Student: What is the target?

Tutor: It is the plasmid stabilization system protein ParE from Propionibacteriaceae, or possibly one domain of it.

Student: The design is an 89-residue minibinder. Where does it sit?
Target sequence: MSRPLHYSPEALAQLDELEIYLVERAGPRIADAYLDRLLAYCDRLAEDPIVGHHRDDLLPGLMTRVFEKSRVVCFLQTSSGVHVIAIYGSGQDWEHHLRDSAP
Starting binder: MEEEIAPYNLIFRLPPASLEDAKERVIELLKAKKPNAEITATRVDENTIRIEVVYPYRKGRRVYARYELFFDEDGNFYLIFREATILRD

Computed backbone of the complex, before any changes:
């Protein structure tokens, strides 16, 4: 049984920005295919077993996974389900961004 | 000069005159960001309006998002994000 999958506002904004970026760089067909795979990947994060690299040093309970060597999906599990809190580019300084945004 | 509403926090450039004024401004900003959104505003209590947003997403999916707009005891208005999901159907 899969858990509910939620997205933070930041993650939704990053998905919107990614779509614009990919359409500009590679056209709508490539952008559509990539986002389909990324969203399916995120859907599977909520399926048992929930697996990721633990990064409690950045945020208690944080897990990360790398999608196609291009995106880092940051997520955590709570009693209400799996929460995608951010999706960063692999070359982005995302660890600093999380530290600045997290308590 | 168009400061957009941050998903976690809302900063009004001019204070709203009422909770209803704040609601109308939030609906307008959300429609500007997502013109095809269906937005439902429901008064929860004297100081709180629940704002639910559904908008089309890729491949026939939809995004559902829920916010609460509330007026605190100090006279400040806040828009607080509560949840969002990408609906499968």
């Amino acid at each position: 049984m899969s858990r509910p999958l939620h997205y933070s506002p930041e993650a939704l904004a990053q998905l919107d920005e990614l779509e614009i970026y990919l359409v500009e760089r590679a056209g709508p067909r490539i952008a559509d295919a990539y986002l389909d795979r990324l969203l399916a990947y995120c859907d599977r994060l909520a399926e048992d077993p929930i697996v990721g690299h633990h990064r409690d040093d950045l945020l208690p309970g944080l897990m990360t996974r790398v999608f196609e060597k291009s995106r880092v999906v940051c997520f955590l599990q709570t009693s209400s389900g799996v929460h995608v809190i951010a999706i960063y580019g692999s070359g982005q300084d995302w660890e600093h961004h999380l530290r600045d945004s997290a308590p | 000069m168009e400061e957009e509403i941050a998903p976690y926090n809302l900063i009004f450039r001019l204070p709203p005159a009422s909770l209803e004024d704040a609601k109308e401004r939030v609906i307008e900003l959300l429609k500007a960001k997502k013109p095809n959104a269906e937005i439902t505003a429901t008064r929860v209590d004297e100081n709180t309006i629940r704002i639910e947003v559904v908008y089309p997403y890729r491949k026939g999916r939809r995004v559902y998002a829920r916010y609460e707009l509330f007026f605190d005891e100090d006279g400040n208005f806040y828009l607080i994000f509560r949840e969002a999901t990408i609906l499968r159907d």

Tutor: Along a strand near the target's N-terminus and across the neighbouring helices. Binder Ala84 pairs its backbone with target Tyr7, and binder Phe81 rests on target Ser8 and Pro9. The binder's basic side chains meet target Asp16, Asp32, Asp36 and Asp43. All structures and effects on binding here are computed predictions, not measurements.

Student: Each round changes the incumbent, the best binder so far. How does Arg58→Leu fare?

Tutor: Predicted binding is about the same, so the starting design stays. In the binder's second strand, Arg58 forms salt bridges with target Asp32 and Asp36, hydrogen-bonds to the Asp32 backbone and lies against Leu35 and Leu39. Leucine keeps only the Leu35 contact. The contacts don't explain why losing so much costs so little.

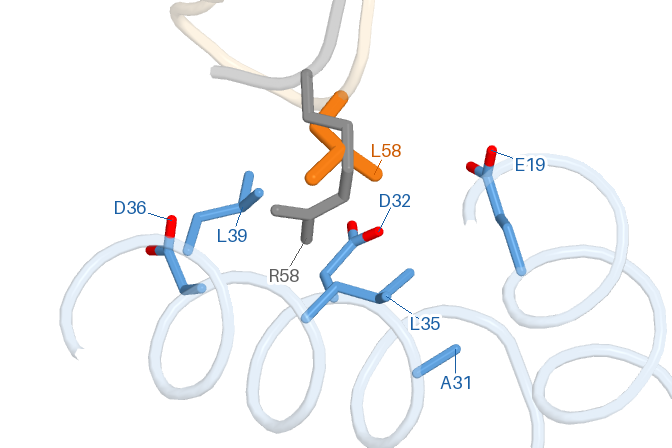
Arg58→Leu near target Asp32, Leu35, Asp36 and Leu39, with the old side chain gray, the new one orange and target residues blue. Throughout, dashed lines are the polar contacts of just the one model drawn; the text follows the consensus of the predictions, so the two can differ.

Student: What about Phe81→Ile, in the fourth strand?

Tutor: It underperforms in silico and is dropped. Phenylalanine covers target Ser8 and Pro9, while the isoleucine variant has no reliable placement. Aromatic rings stack well on proline, and a smaller, branched side chain probably makes a poorer lid.

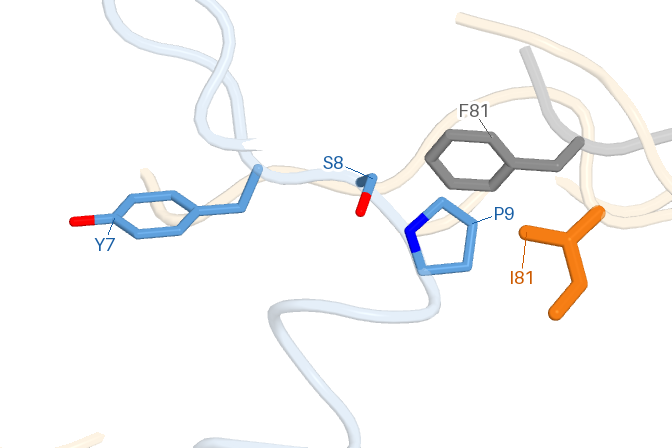
Phe81→Ile beside target Tyr7, Ser8 and Pro9.

Student: And Lys34→Asn/Phe81→Tyr/Ile86→Arg?

Tutor: Predicted binding is far weaker, and the docking is uncertain. Asparagine lacks the charge that lets the loop residue Lys34 pair with target Asp16. Arginine brings a charge to where Ile86 meets target Tyr7 and Leu12, and tyrosine adds a hydroxyl near target Pro9. Any of these could be responsible.

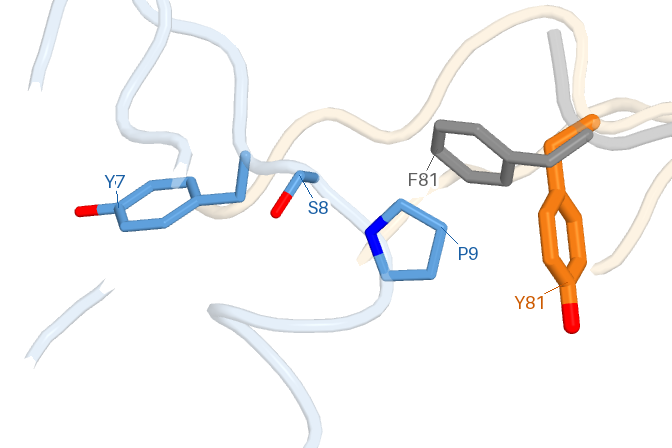
Phe81→Tyr laid onto the earlier pose, near target Tyr7, Ser8 and Pro9.

Student: How does Tyr57→Trp/Arg58→Lys/Arg61→Glu do?

Tutor: It is far inferior by the score, with no dependable pose. In the incumbent, Tyr57 touches target Leu39, Arg58 bridges two target aspartates, and third-strand Arg61 pairs with target Asp43. Glutamate would plausibly be repelled by this acidic face, though the bulkier tryptophan or the lysine may also matter.

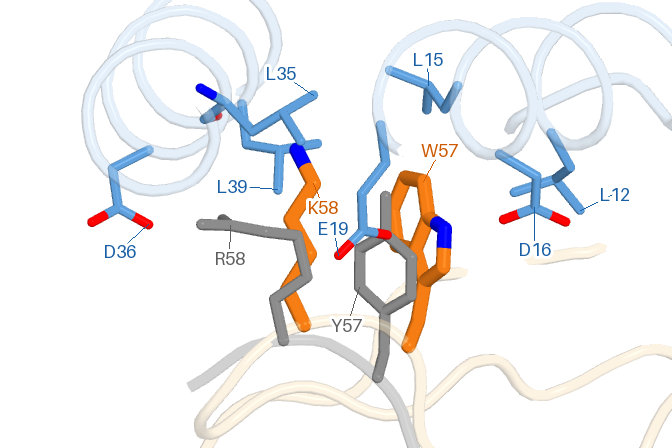
Arg58→Lys/Tyr57→Trp laid onto the earlier pose, near target Asp16, Glu19, Leu35, Asp36 and Leu39.

Student: What happens with Tyr57→Met?

Tutor: It outperforms the start in silico and becomes the incumbent. Methionine gives up the contact with target Leu39 and only grazes Glu19. Its neighbour Arg58, however, trades its packing on target Asp32 and Leu35, and its bond to the Asp32 backbone, for contacts with Glu19 and Pro28, including a backbone hydrogen bond to Glu19. The flexible methionine seems to let this segment settle differently.

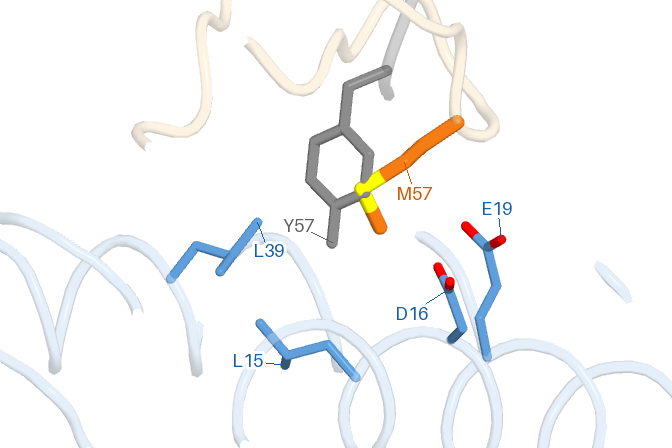
Tyr57→Met among target Leu15, Asp16, Glu19 and Leu39.

Student: Next is Ile5→Gln/Arg58→Leu/Phe81→Pro.

Tutor: That underperforms badly in silico and cannot be placed with confidence. Ile5, in a loop, has no lasting target contact, and leucine cannot keep Arg58's salt bridge to target Asp32. I suspect the proline most, since it removes the aromatic ring from target Pro9 and lacks the backbone NH that strands use for pairing. The round doesn't isolate it, though.

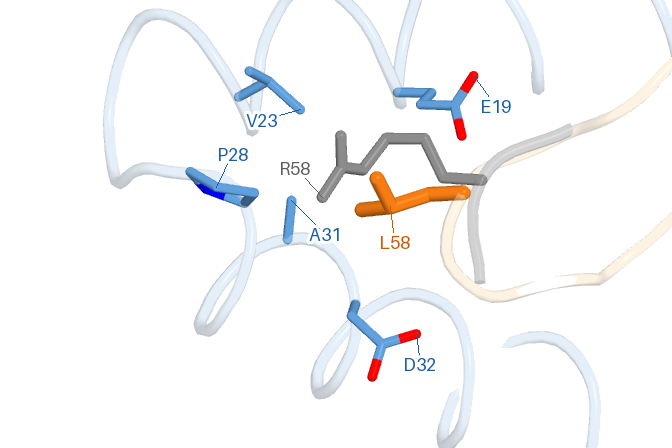
Arg58→Leu near target Glu19, Val23, Pro28 and Asp32.

Student: What of Lys34→Arg/Thr85→Gly?

Tutor: Predicted binding is much weaker. Arginine keeps the salt bridge to target Asp16. Thr85 brushes target Leu5, His6 and Tyr7, whereas glycine brushes only Tyr7. Farther off, binder Arg58 loses its backbone bond to Glu19 and its Pro28 contact, and binder Lys59 stops packing against Asp36. Glycine may loosen the fourth strand, but the two changes can't be separated.

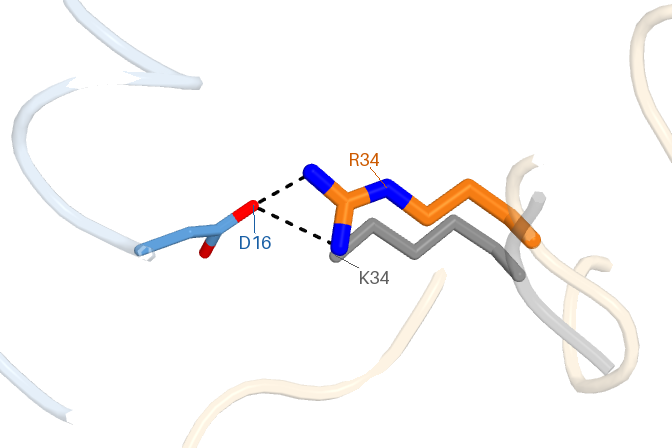
Lys34→Arg beside target Asp16.

Student: And Arg58→Leu/Ala84→Gly?

Tutor: By the score it is inferior, so the Met57 design stays. Both positions keep their backbone bonds, to target Glu19 and Tyr7 respectively. Leucine touches target Ala31 and Asp32 but forms no salt bridge, and binder Arg61 gains one to Asp32 while leaving Leu35. The cost could come from that rearrangement or from glycine's flexibility.

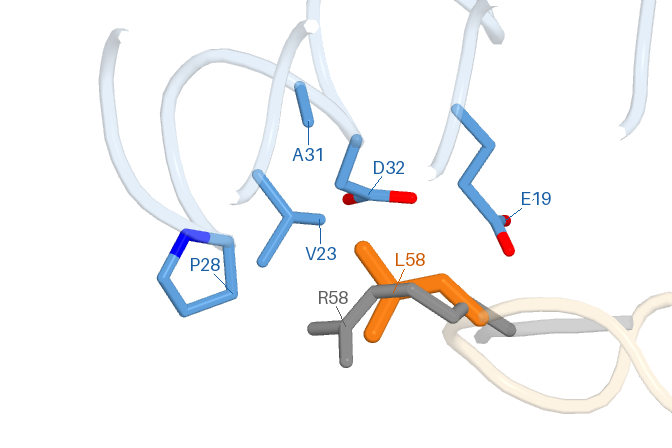
Arg58→Leu alongside target Glu19, Pro28, Ala31 and Asp32.

Student: How about Phe81→Met/Glu83→Ile?

Tutor: The pair underperforms in silico. Methionine reaches target Leu12 as well as Pro9, and isoleucine lies against target His6, as Glu83 does. Binder Arg61 loses its contact with target Leu35. Reaching an extra residue is no guarantee, and the flat ring at 81 may simply fit better.

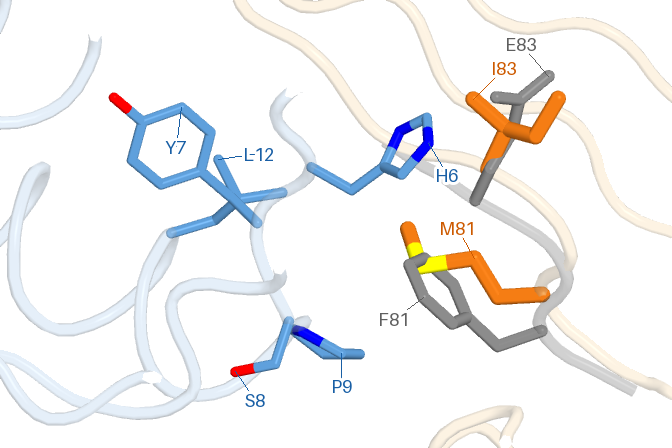
Phe81→Met/Glu83→Ile near target His6, Pro9 and Leu12.

Student: What does Tyr8→His/Glu83→Gln do?

Tutor: Predicted binding is essentially unchanged, and neither change is kept. The binder's loop residue Tyr8 touches target Pro9, which histidine doesn't do consistently, while glutamine hydrogen-bonds to target His6. The loss and gain may cancel, or both may be minor.

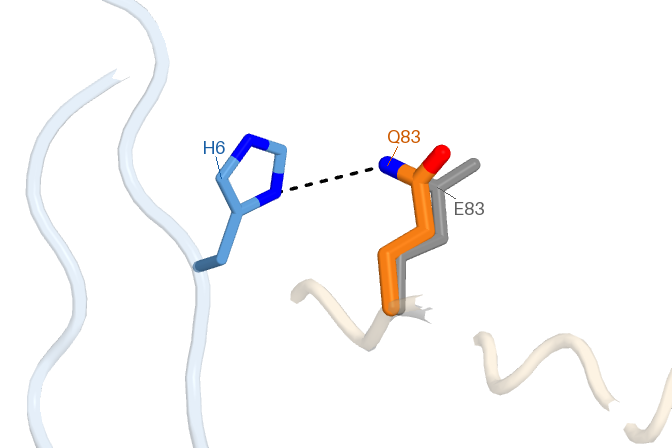
Glu83→Gln beside target His6.

Student: Then Tyr55→Ser/Ala84→Met?

Tutor: It is far inferior by the score and has no trustworthy pose. Tyr55, in the second strand, only skims target Leu12 and Asp16, while Ala84 pairs with the backbone of target Tyr7. Methionine might crowd that close pairing, or serine might leave a gap where the ring was.

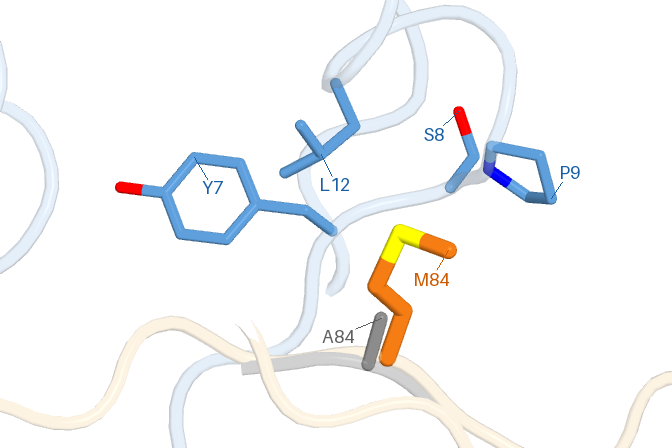
Ala84→Met near target Tyr7, Ser8, Pro9 and Leu12.

Student: And Lys59→Ile/Ala84→Lys?

Tutor: Predicted binding is far weaker, again without a clear docking position. Lys59, in a loop, lies against target Asp32 and Asp36 and forms a salt bridge with the latter, which isoleucine cannot do. Lysine at 84 puts a long, charged side chain at the pairing with target Tyr7. Either could be costly.

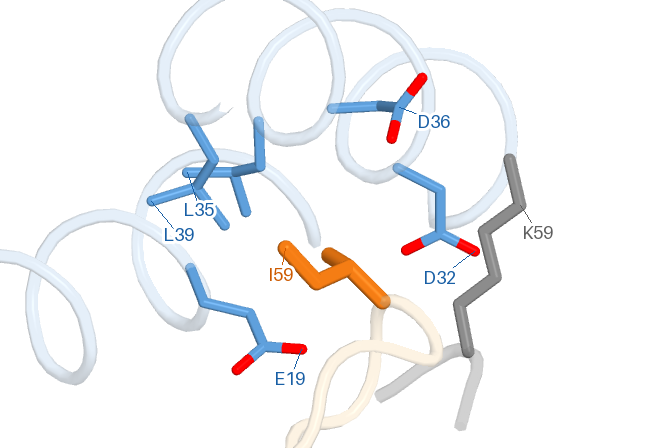
Lys59→Ile near target Asp32, Leu35, Asp36 and Leu39.

Student: How does Glu2→Ser/Glu83→Met fare?

Tutor: It is superior by the score, and both changes join Met57 in the incumbent. Position 2 has no stable target contact before or after. Methionine rests on target His6, as glutamate does, perhaps giving the ring a better nonpolar surface. Removing two negative charges may also suit an acidic site, so neither change gets sole credit.

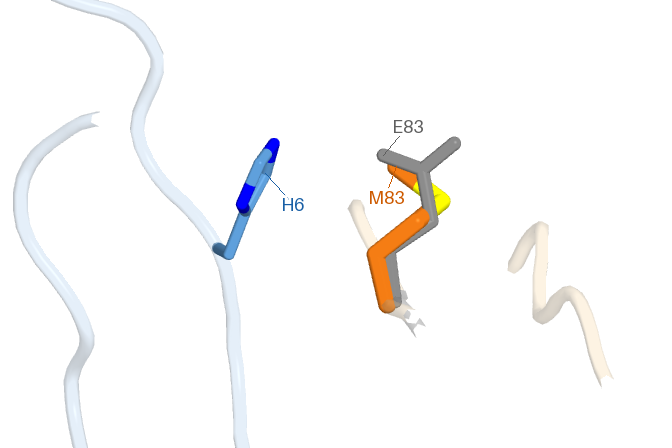
Glu83→Met beside target His6.

Student: What about Asp21→Glu/Phe81→His/Ala84→Thr?

Tutor: It underperforms by a wide margin in silico. Position 21, in the binder's helix, has no regular target contact either way. Threonine keeps the backbone bond to target Tyr7, but histidine fails to hold Ser8 and Pro9. The pose shifts, separating binder Lys34 from target Asp16, and binder Arg58 from Val23 and its backbone bond with Glu19. That fits Phe81 being an anchor, although threonine may contribute.

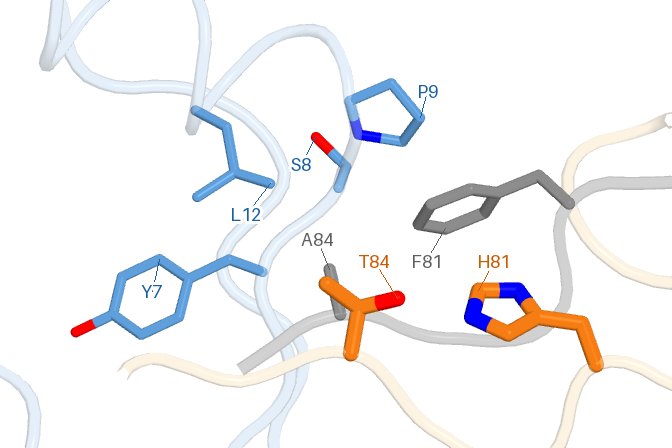
Ala84→Thr/Phe81→His near target Tyr7, Ser8, Pro9 and Leu12.

Student: And Met83→Ala alone?

Tutor: Predicted binding is weaker, so methionine stays. Alanine still touches target His6, and binder Phe81 gains a contact with Tyr7, but binder Thr85 loses its hydrogen bond to the backbone of target Leu5. The longer side chain probably covers His6 better and helps seat the strand.

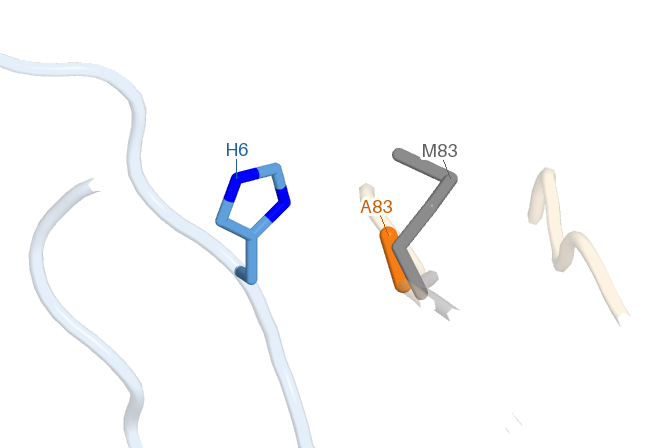
Met83→Ala beside target His6.

Student: Next comes Met1→Arg/Glu3→Lys/Tyr55→Arg.

Tutor: This outperforms the incumbent in silico, and all three changes are carried forward. At the binder's N-terminus, Met1's faint contact with target His83 and Glu3's contact with target Thr78 disappear. Where Tyr55 just grazes target Leu12, Arg55 forms a salt bridge with Asp16. That bridge is the most visible explanation, but the added positive charge overall could help too.

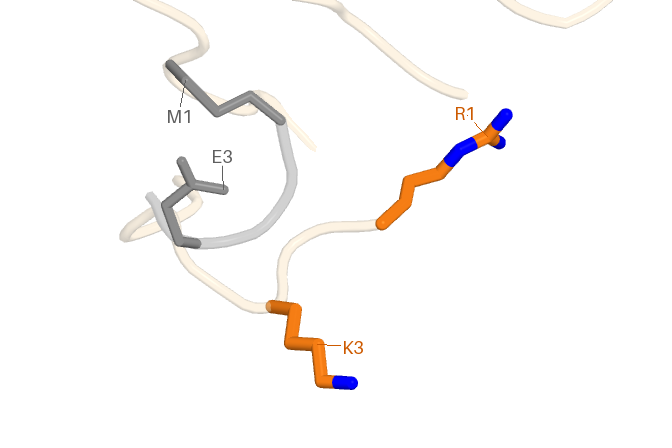
Met1→Arg/Glu3→Lys with the old binder laid onto the new pose and no target residue close enough to draw.

Student: How does Leu30→Ala/Arg58→Leu do?

Tutor: It is inferior by the score. Leu30, in the helix, has no persistent target contact, though shrinking it could affect the binder's own packing. Leucine at 58 keeps the backbone bond to target Glu19 and touches Ala31, but loses Val23 and the Asp32 salt bridge. Binder Arg61 also loses its bridge to Glu19. Since Arg58→Leu alone is neutral in the starting design, I can't blame it outright.

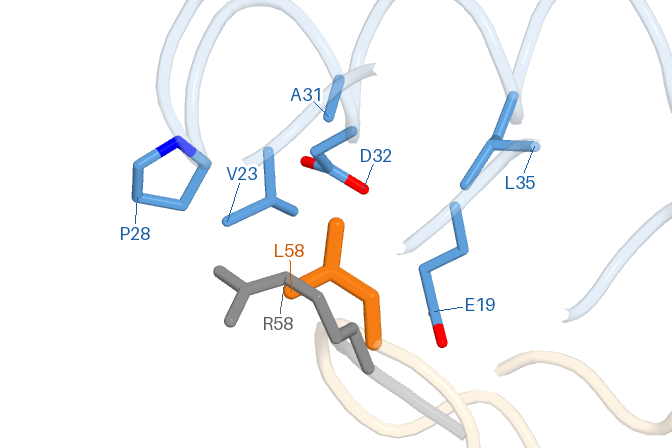
Arg58→Leu among target Glu19, Val23, Ala31 and Asp32.

Student: What about Arg55→His/Arg61→Ser/Phe81→Ile?

Tutor: Predicted binding is much weaker, and no convincing pose emerges. The changes remove Arg55, which bridges to target Asp16, and Arg61, which now bridges to Glu19 and Asp36, bonds to the Asp32 backbone and touches Leu35. Neither replacement offers the same reach or dependable charge. They also remove the ring over target Pro9, a change already unfavourable alone.

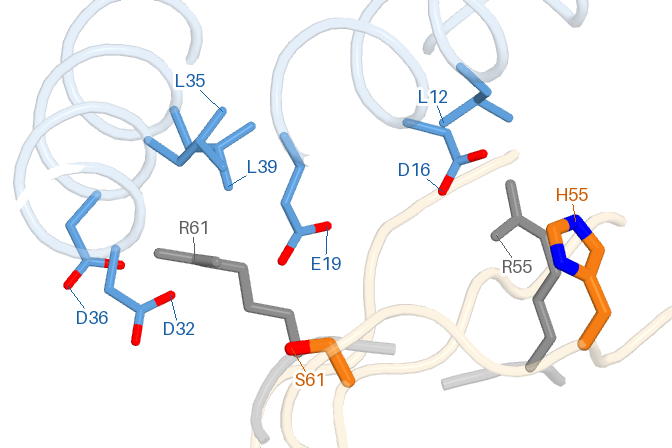
Arg61→Ser/Arg55→His near target Asp16, Glu19, Asp32, Leu35 and Asp36.

Student: And Arg82→Phe?

Tutor: The two designs are about level by the score, so Arg82 stays. Neither side chain keeps a target contact. Neighbours in a strand point opposite ways, so with 81 and 83 facing the target, 82 presumably faces away.

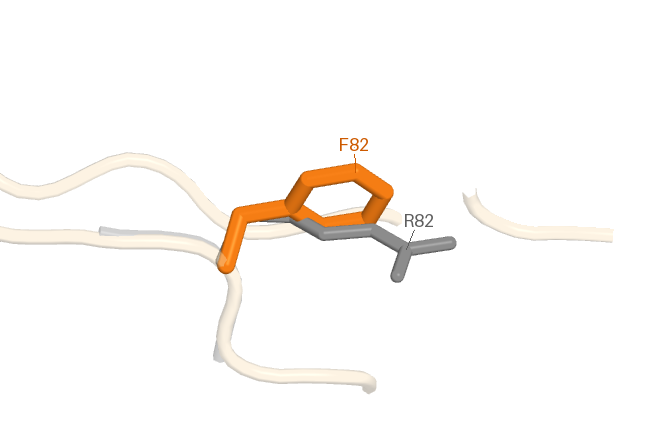
Arg82→Phe, with no target residue close enough to draw.

Student: Which design is best overall?

Tutor: The one carrying Met1→Arg/Glu2→Ser/Glu3→Lys/Tyr55→Arg/Tyr57→Met/Glu83→Met. Its predicted binding is far stronger than the start's, and its interface is modelled with confidence.
Final binder: RSKEIAPYNLIFRLPPASLEDAKERVIELLKAKKPNAEITATRVDENTIRIEVVRPMRKGRRVYARYELFFDEDGNFYLIFRMATILRD

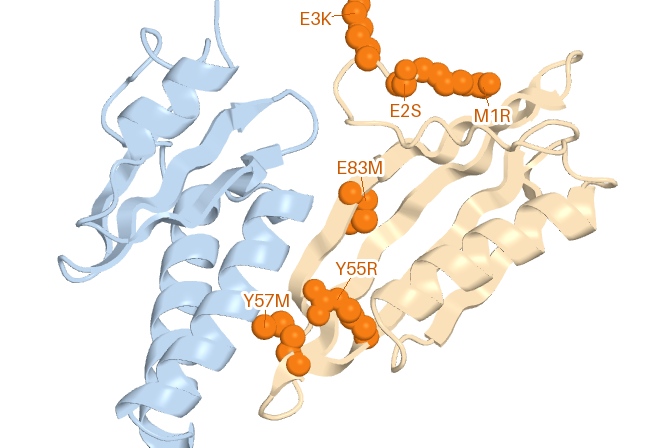
The final complex, with the target pale blue, the binder pale orange and side chains that differ from the start as orange spheres.

Student: So what does this target want from a binder?

Tutor: The predictions favor a strand paired with the target's own, with binder Ala84 bonded to Tyr7 and Thr85 to the backbone of Leu5. Around it they favor nonpolar cover: Phe81 over target Ser8 and Pro9, Met83 on His6, Val63 on Leu12, and Ile86 against Tyr7, Leu12 and Leu39.

Across the acidic helices, they favor long, positive side chains. Binder Lys34 and Arg55 meet target Asp16, Arg58 meets Asp32, Lys59 meets Asp36, Arg61 meets Glu19 and Asp36, and Arg88 meets Asp43. At 57, flexible methionine is preferred to tyrosine, apparently for how it lets Arg58 sit.

The predictions argue against replacing Phe81 or shortening Met83 to alanine. They also disfavor replacing Ala84, putting glycine in that strand, and removing or reversing the charges at 55, 59 and 61, though those warnings rest on combined changes.